# Designing a minibinder against a DUF4351 protein

The target is a DUF4351 domain-containing protein from Nostocales.

Target sequence: MEVLAGLRFEKDLVRQFLREDIMKESVIYQDIVQKEALKMINRQIKKRFGDVNDPLMTKIRNLSADDLEDLGEALFDFYEVADLVTWLNQKVSN

Starting binder: SEAERERREAERLKRFTKALAAKVLIEASDGGLIDDRQRRRALRELLRAIDRVETLAGAQASLIAVVPLGFIVRVGVKALRRRRRRRRRQ

All structures here are computer models, and the binding outcomes drawn from them are predictions, not measurements.

## Round 1

What happens when Arg74Lys exchanges one positive side chain for another in the binder's third helix?

Predicted affinity is far lower, and the starting design remains the running best. Arg74 lies against the target's Glu69 and forms a salt bridge with it, whereas the lysine variant cannot be placed reliably. Positive charge alone is apparently not enough here, and the shape of the polar group may matter.

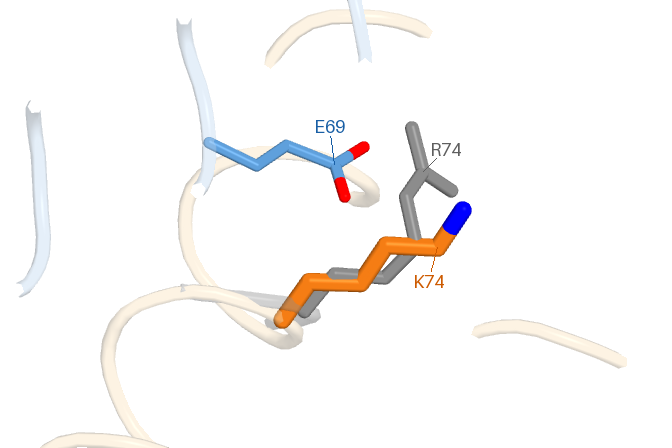
Arg74Lys beside target Glu69, with the old side chain gray, the new one orange and the target residue blue. Dashes in these pictures mark polar contacts in a single prediction; some don't hold up in repeat predictions, and the text doesn't count them.

## Round 2

How does Arg82Trp, further along the same helix, fare?

The result is much lower predicted affinity. Arg82 forms salt bridges with the target's Glu73 and Asp77, which a neutral tryptophan cannot do. That loss is a likely cause, although the variant's placement is too uncertain to reveal its contacts.

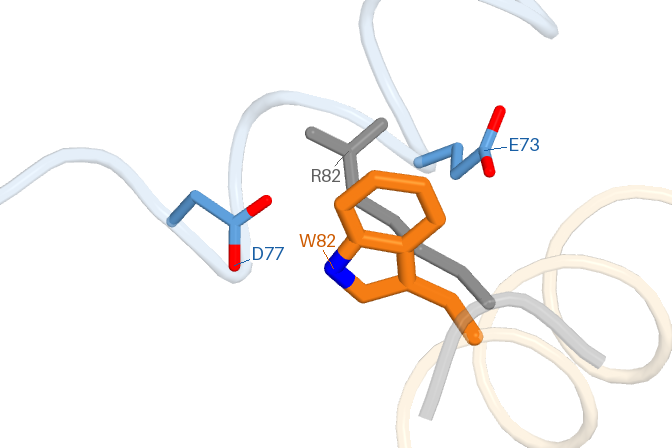
Arg82Trp laid onto the earlier design's pose, with target Glu73 and Asp77.

## Round 3

What follows when Ala79Tyr puts an aromatic ring on the third helix?

Predicted affinity is far higher, making this the running best. Both residues touch the target's Phe76, but tyrosine offers much more surface than a methyl group and probably covers that ring better. The gain comes even though the binder's Pro68 loses contact with target Met40.

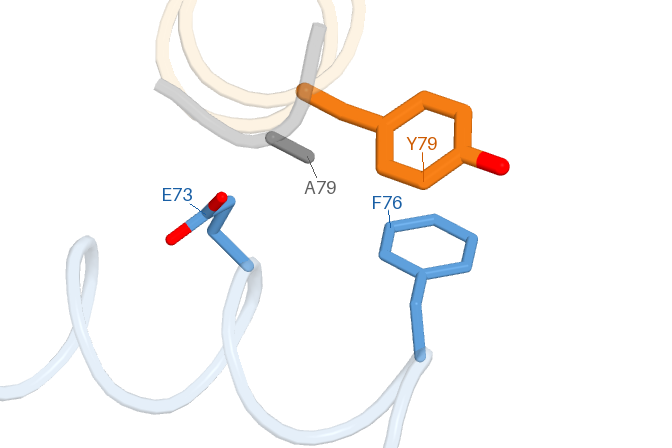
Ala79Tyr with target Glu73 and Phe76.

## Round 4

With Tyr79 carried forward, what does Val75Asn do one turn away?

This variant has far lower predicted affinity. Val75 nestles against the target's Glu69, Gly72 and Glu73, while the asparagine variant yields no dependable arrangement. Glycine's lack of a side chain plausibly leaves a hollow that suits a compact nonpolar group, where a polar amide would be costly to bury.

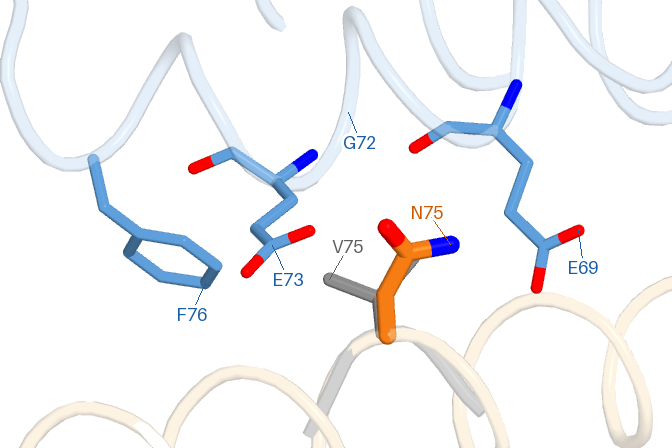
Val75Asn among target Glu69, Gly72, Glu73 and Phe76.

## Round 5

How does a branched aliphatic side chain compare with the ring in Tyr79Ile?

Predicted affinity is much lower, so tyrosine stays. Ile79 touches the target's Glu73 instead of Phe76. Binder Pro68 regains target Met40, and binder Arg82 adds a hydrogen bond to the backbone of target Glu73, but these do not compensate. Broad contact with Phe76 seems to matter more than hydrophobicity alone.

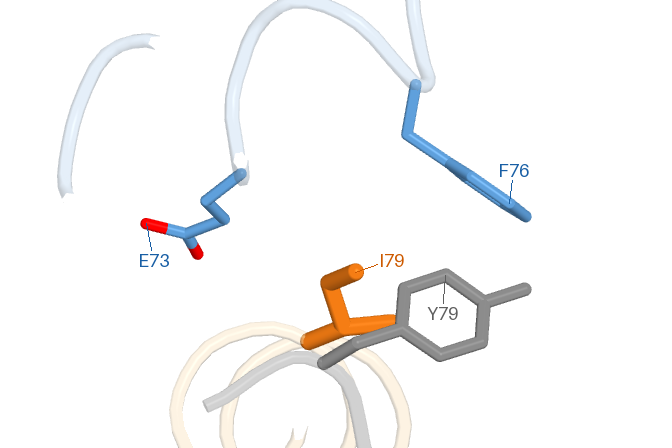
Tyr79Ile beside target Glu73 and Phe76.

## Round 6

What comes of Thr17Val + Pro68Arg, in the first and third helices?

Together they give higher predicted affinity, and both enter the running best. Neither residue at binder position 17 holds a lasting target contact. Pro68 touches the target's Glu36, while Arg68 adds a salt bridge to it and reaches target Met40, despite coming near the positive target Lys39. Binder Ile64 also picks up contact with Glu36. Arginine offers the more visible explanation, but this round cannot divide the credit.

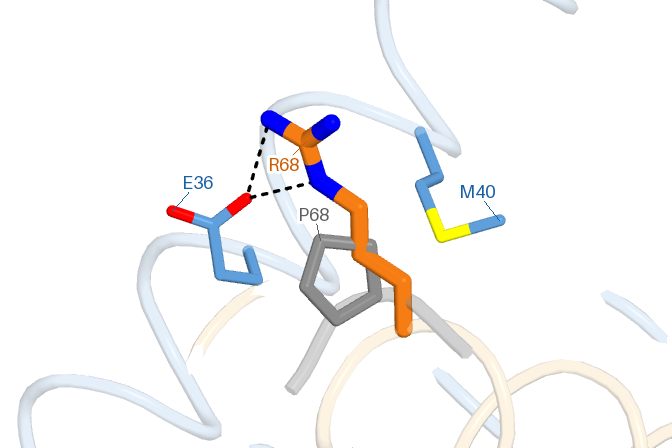
Pro68Arg with target Glu36 and Met40.

## Round 7

What is the effect of Leu43Asn + Lys78Asn, in the second and third helices?

Predicted affinity ends up far lower, and neither is kept. Leu43 rests against the target's Glu10, but Asn43 finds no stable partner. Lys78 runs along target Glu69 and Glu73 and forms a salt bridge with Asp70, whereas Asn78 only grazes Glu73. The binder also shifts on the target. Either loss, or both, could be responsible.

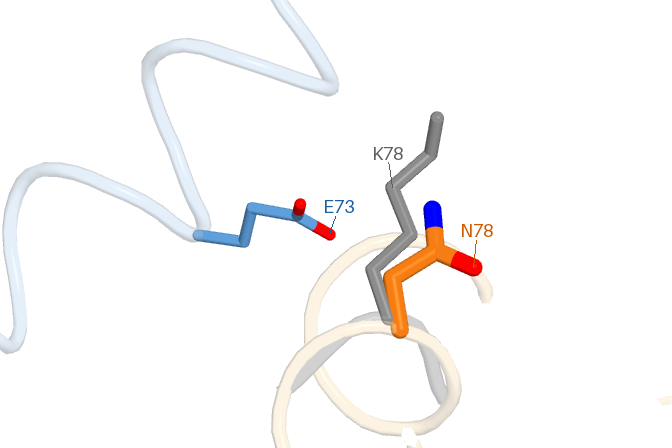
Lys78Asn near target Glu73, with the old binder laid onto the new pose.

## Round 8

How does the third helix respond to a negative charge from Ile64Glu?

The replacement leaves predicted affinity lower. Both side chains touch the target's Glu36, but glutamate brings a like charge close to it. Repulsion probably makes this a poorer match than uncharged isoleucine.

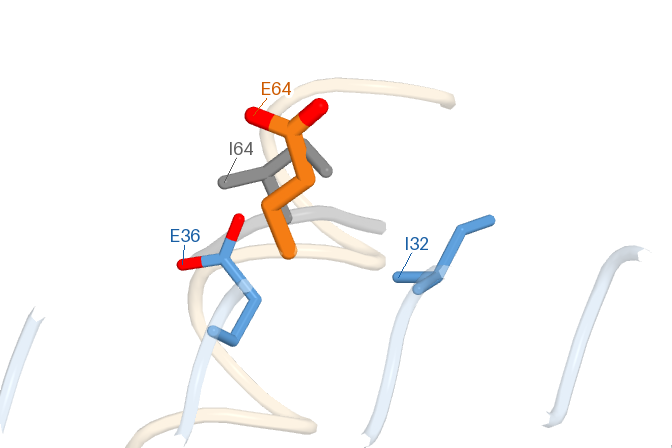
Ile64Glu alongside target Ile32 and Glu36.

## Round 9

What does Ala19Tyr do in the first helix?

Predicted affinity is lower than for the running best. Ala19 fits against the target's Leu13 and Phe17. Tyrosine keeps Phe17 and hydrogen-bonds to target Lys24, but gives up Leu13, and binder Phe16 loses its own contact with Phe17. The larger ring seems to disturb a close nonpolar fit by more than the new bond repays.

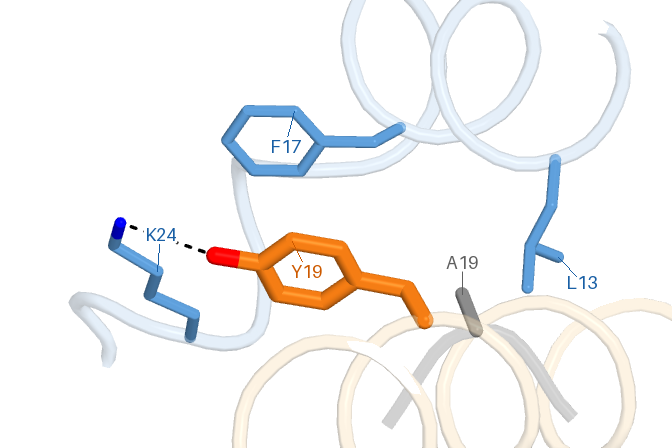
Ala19Tyr with target Leu13, Phe17 and Lys24.

## Round 10

Does removing a first-helix charge through Asp30Ser matter?

Predicted affinity is about the same, and the running best stands. Neither aspartate nor serine engages the target consistently, which probably explains the indifference.

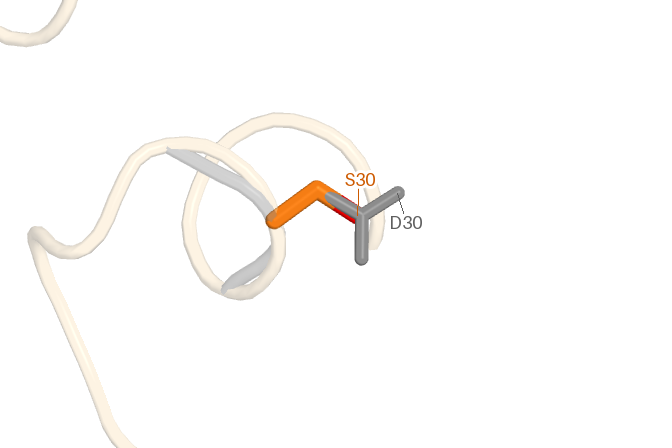
Asp30Ser with the old binder laid onto the new pose and no target residue near enough to draw.

## Round 11

How do the neighboring replacements Lys78Asn + Tyr79Phe fare in the third helix?

The pair gives far lower predicted affinity. Asn78 still touches the target's Glu73 but loses lysine's contact with Glu69 and its salt bridge to Asp70. Phe79 meets target Phe76, as tyrosine does. Since Lys78Asn also appears in round 7, it is the likelier culprit, but it is not tested alone, and the missing tyrosine hydroxyl may contribute.

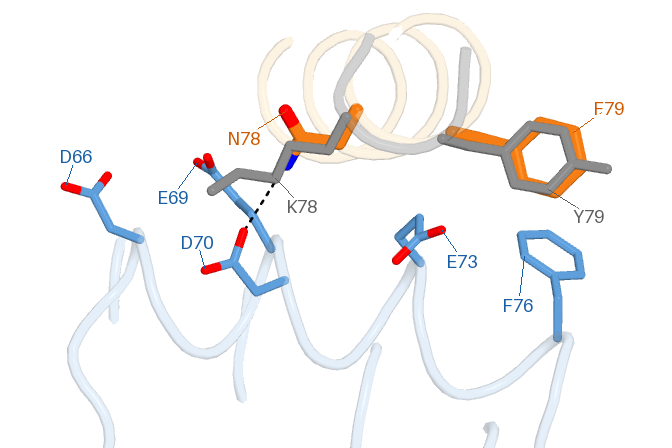
Lys78Asn + Tyr79Phe facing target Asp66, Glu69, Asp70, Glu73 and Phe76.

## Round 12

What happens with Lys78Pro on its own?

Lower predicted affinity follows, so lysine stays. Proline retains contact with the target's Glu73 but reaches neither Glu69 nor Asp70. This supports a role for a long, positive side chain beside those acids, although proline's tendency to disrupt helices may add to the cost.

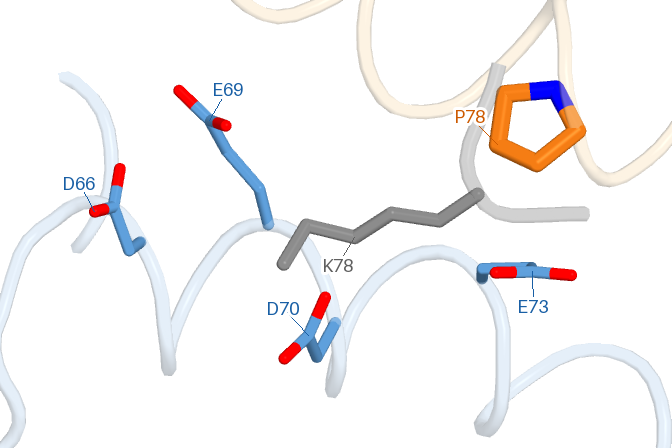
Lys78Pro with target Asp66, Glu69, Asp70 and Glu73.

## Round 13

What does Leu20Glu, a nonpolar-to-acidic change in the first helix, bring?

Predicted affinity hardly moves, and leucine is retained. Leu20 leans on the target's Tyr29, and glutamate keeps that contact while adding a hydrogen bond. Binder Lys78 also gains a salt bridge to target Asp66. The cost of drawing charged groups out of water may cancel these additions.

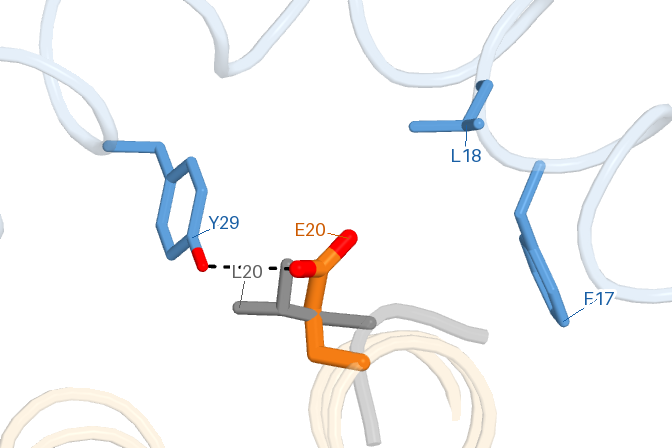
Leu20Glu near target Phe17, Leu18 and Tyr29.

## Round 14

How does moving a side-chain branch through Leu47Ile play out in the second helix?

There is little change in predicted affinity, and the replacement is not kept. Leucine touches the target's Leu13, while isoleucine touches its Phe9. One nonpolar contact appears to be traded for another of similar worth.

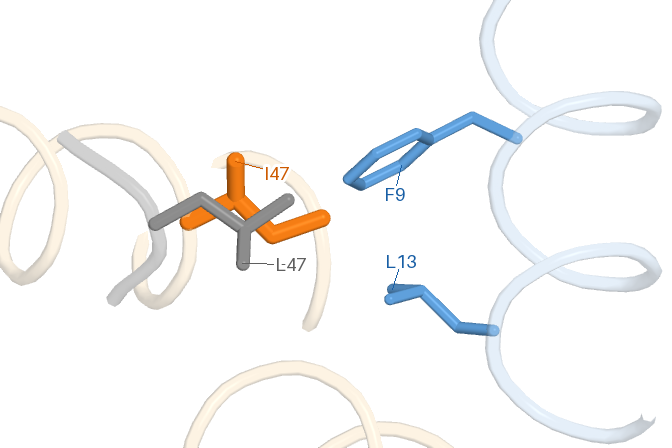
Leu47Ile with target Phe9 and Leu13.

## Round 15

What results from Arg12Glu + Arg74Asn, in the first and third helices?

Predicted affinity stays roughly level, leaving the running best in place. Arg12 only brushes the target's Asp21, and Glu12 has no regular partner. Asn74 stays against target Glu69, with a hydrogen bond in place of the salt bridge. The binder shifts, and its Arg39 loses a salt bridge to target Glu10.

In this setting, then, position 74 appears not to need a charge. The contacts do not explain why lysine fares so poorly in round 1, though the rest of the binder differs between the two rounds.

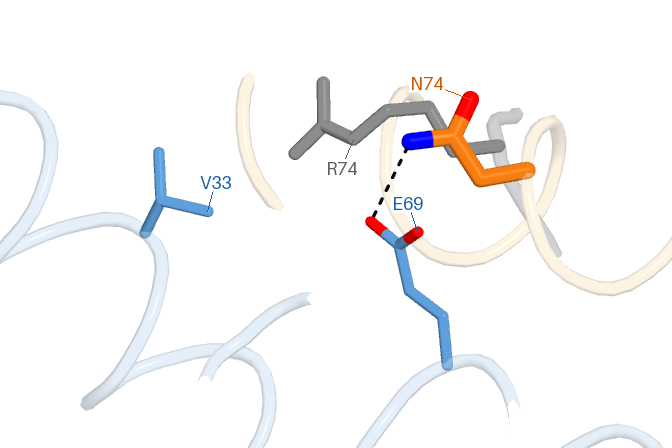
Arg74Asn beside target Val33 and Glu69.

## Round 16

What does a short nonpolar side chain do in the third helix with Arg68Val?

Predicted affinity is lower, and arginine stays. Valine keeps the contact with the target's Met40 and removes the like charge near Lys39, but loses both the contact and the salt bridge with Glu36. Engaging Glu36 seems to outweigh any repulsion, which supports a contribution from Arg68 in round 6 without settling the role of Thr17Val.

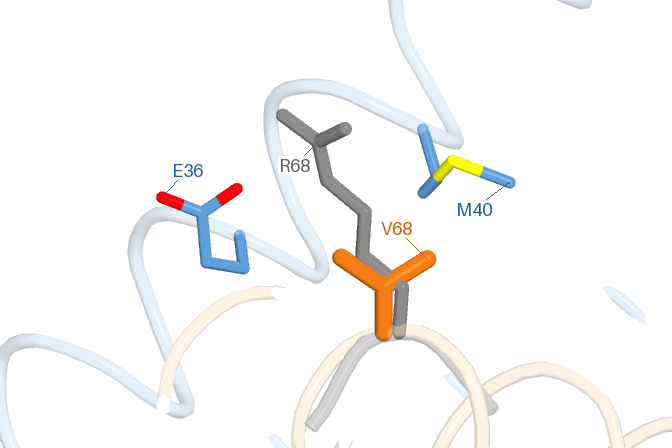
Arg68Val with target Glu36 and Met40.

## What the target wants

The best design overall carries Thr17Val + Pro68Arg + Ala79Tyr. Its predicted affinity is far higher than that of the starting binder, and its interface is modeled with confidence.

Final binder: SEAERERREAERLKRFVKALAAKVLIEASDGGLIDDRQRRRALRELLRAIDRVETLAGAQASLIAVVRLGFIVRVGVKYLRRRRRRRRRQ

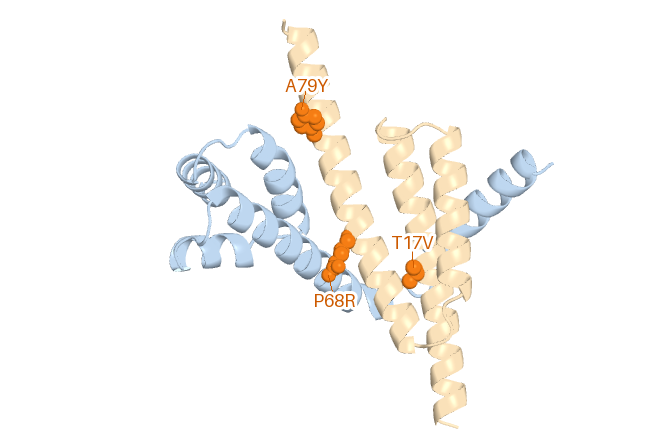
The whole final complex, with the target pale blue, the binder pale orange and the side chains that differ from the start as orange spheres.

The predictions favor a third helix with a nonpolar center flanked by positive charges. In the center, they prefer compact Val75 against target Gly72 and aromatic Tyr79 against target Phe76. Binder Val67, Phe71 and Ile72 extend this surface over target residues including Ile32, Val33, Met40 and Ile41, though no round tests them.

Around that center, the favored side chains are long and basic: Arg68 for target Glu36, Lys78 for target Asp70, and Arg82 for target Glu73 and Asp77. Binder position 74 pairs with target Glu69 through arginine, with asparagine tolerated in one double replacement. On the other helices, small Ala19 is preferred over tyrosine beside target Leu13 and Phe17, while positions 20, 30 and 47 accept the replacements tried without benefit.

The predictions argue against an acid at binder position 64, bulk at 19, a polar amide at 75, losing the ring at 79, removing the charge at 68, 78 or 82, and treating lysine as interchangeable with arginine at 74.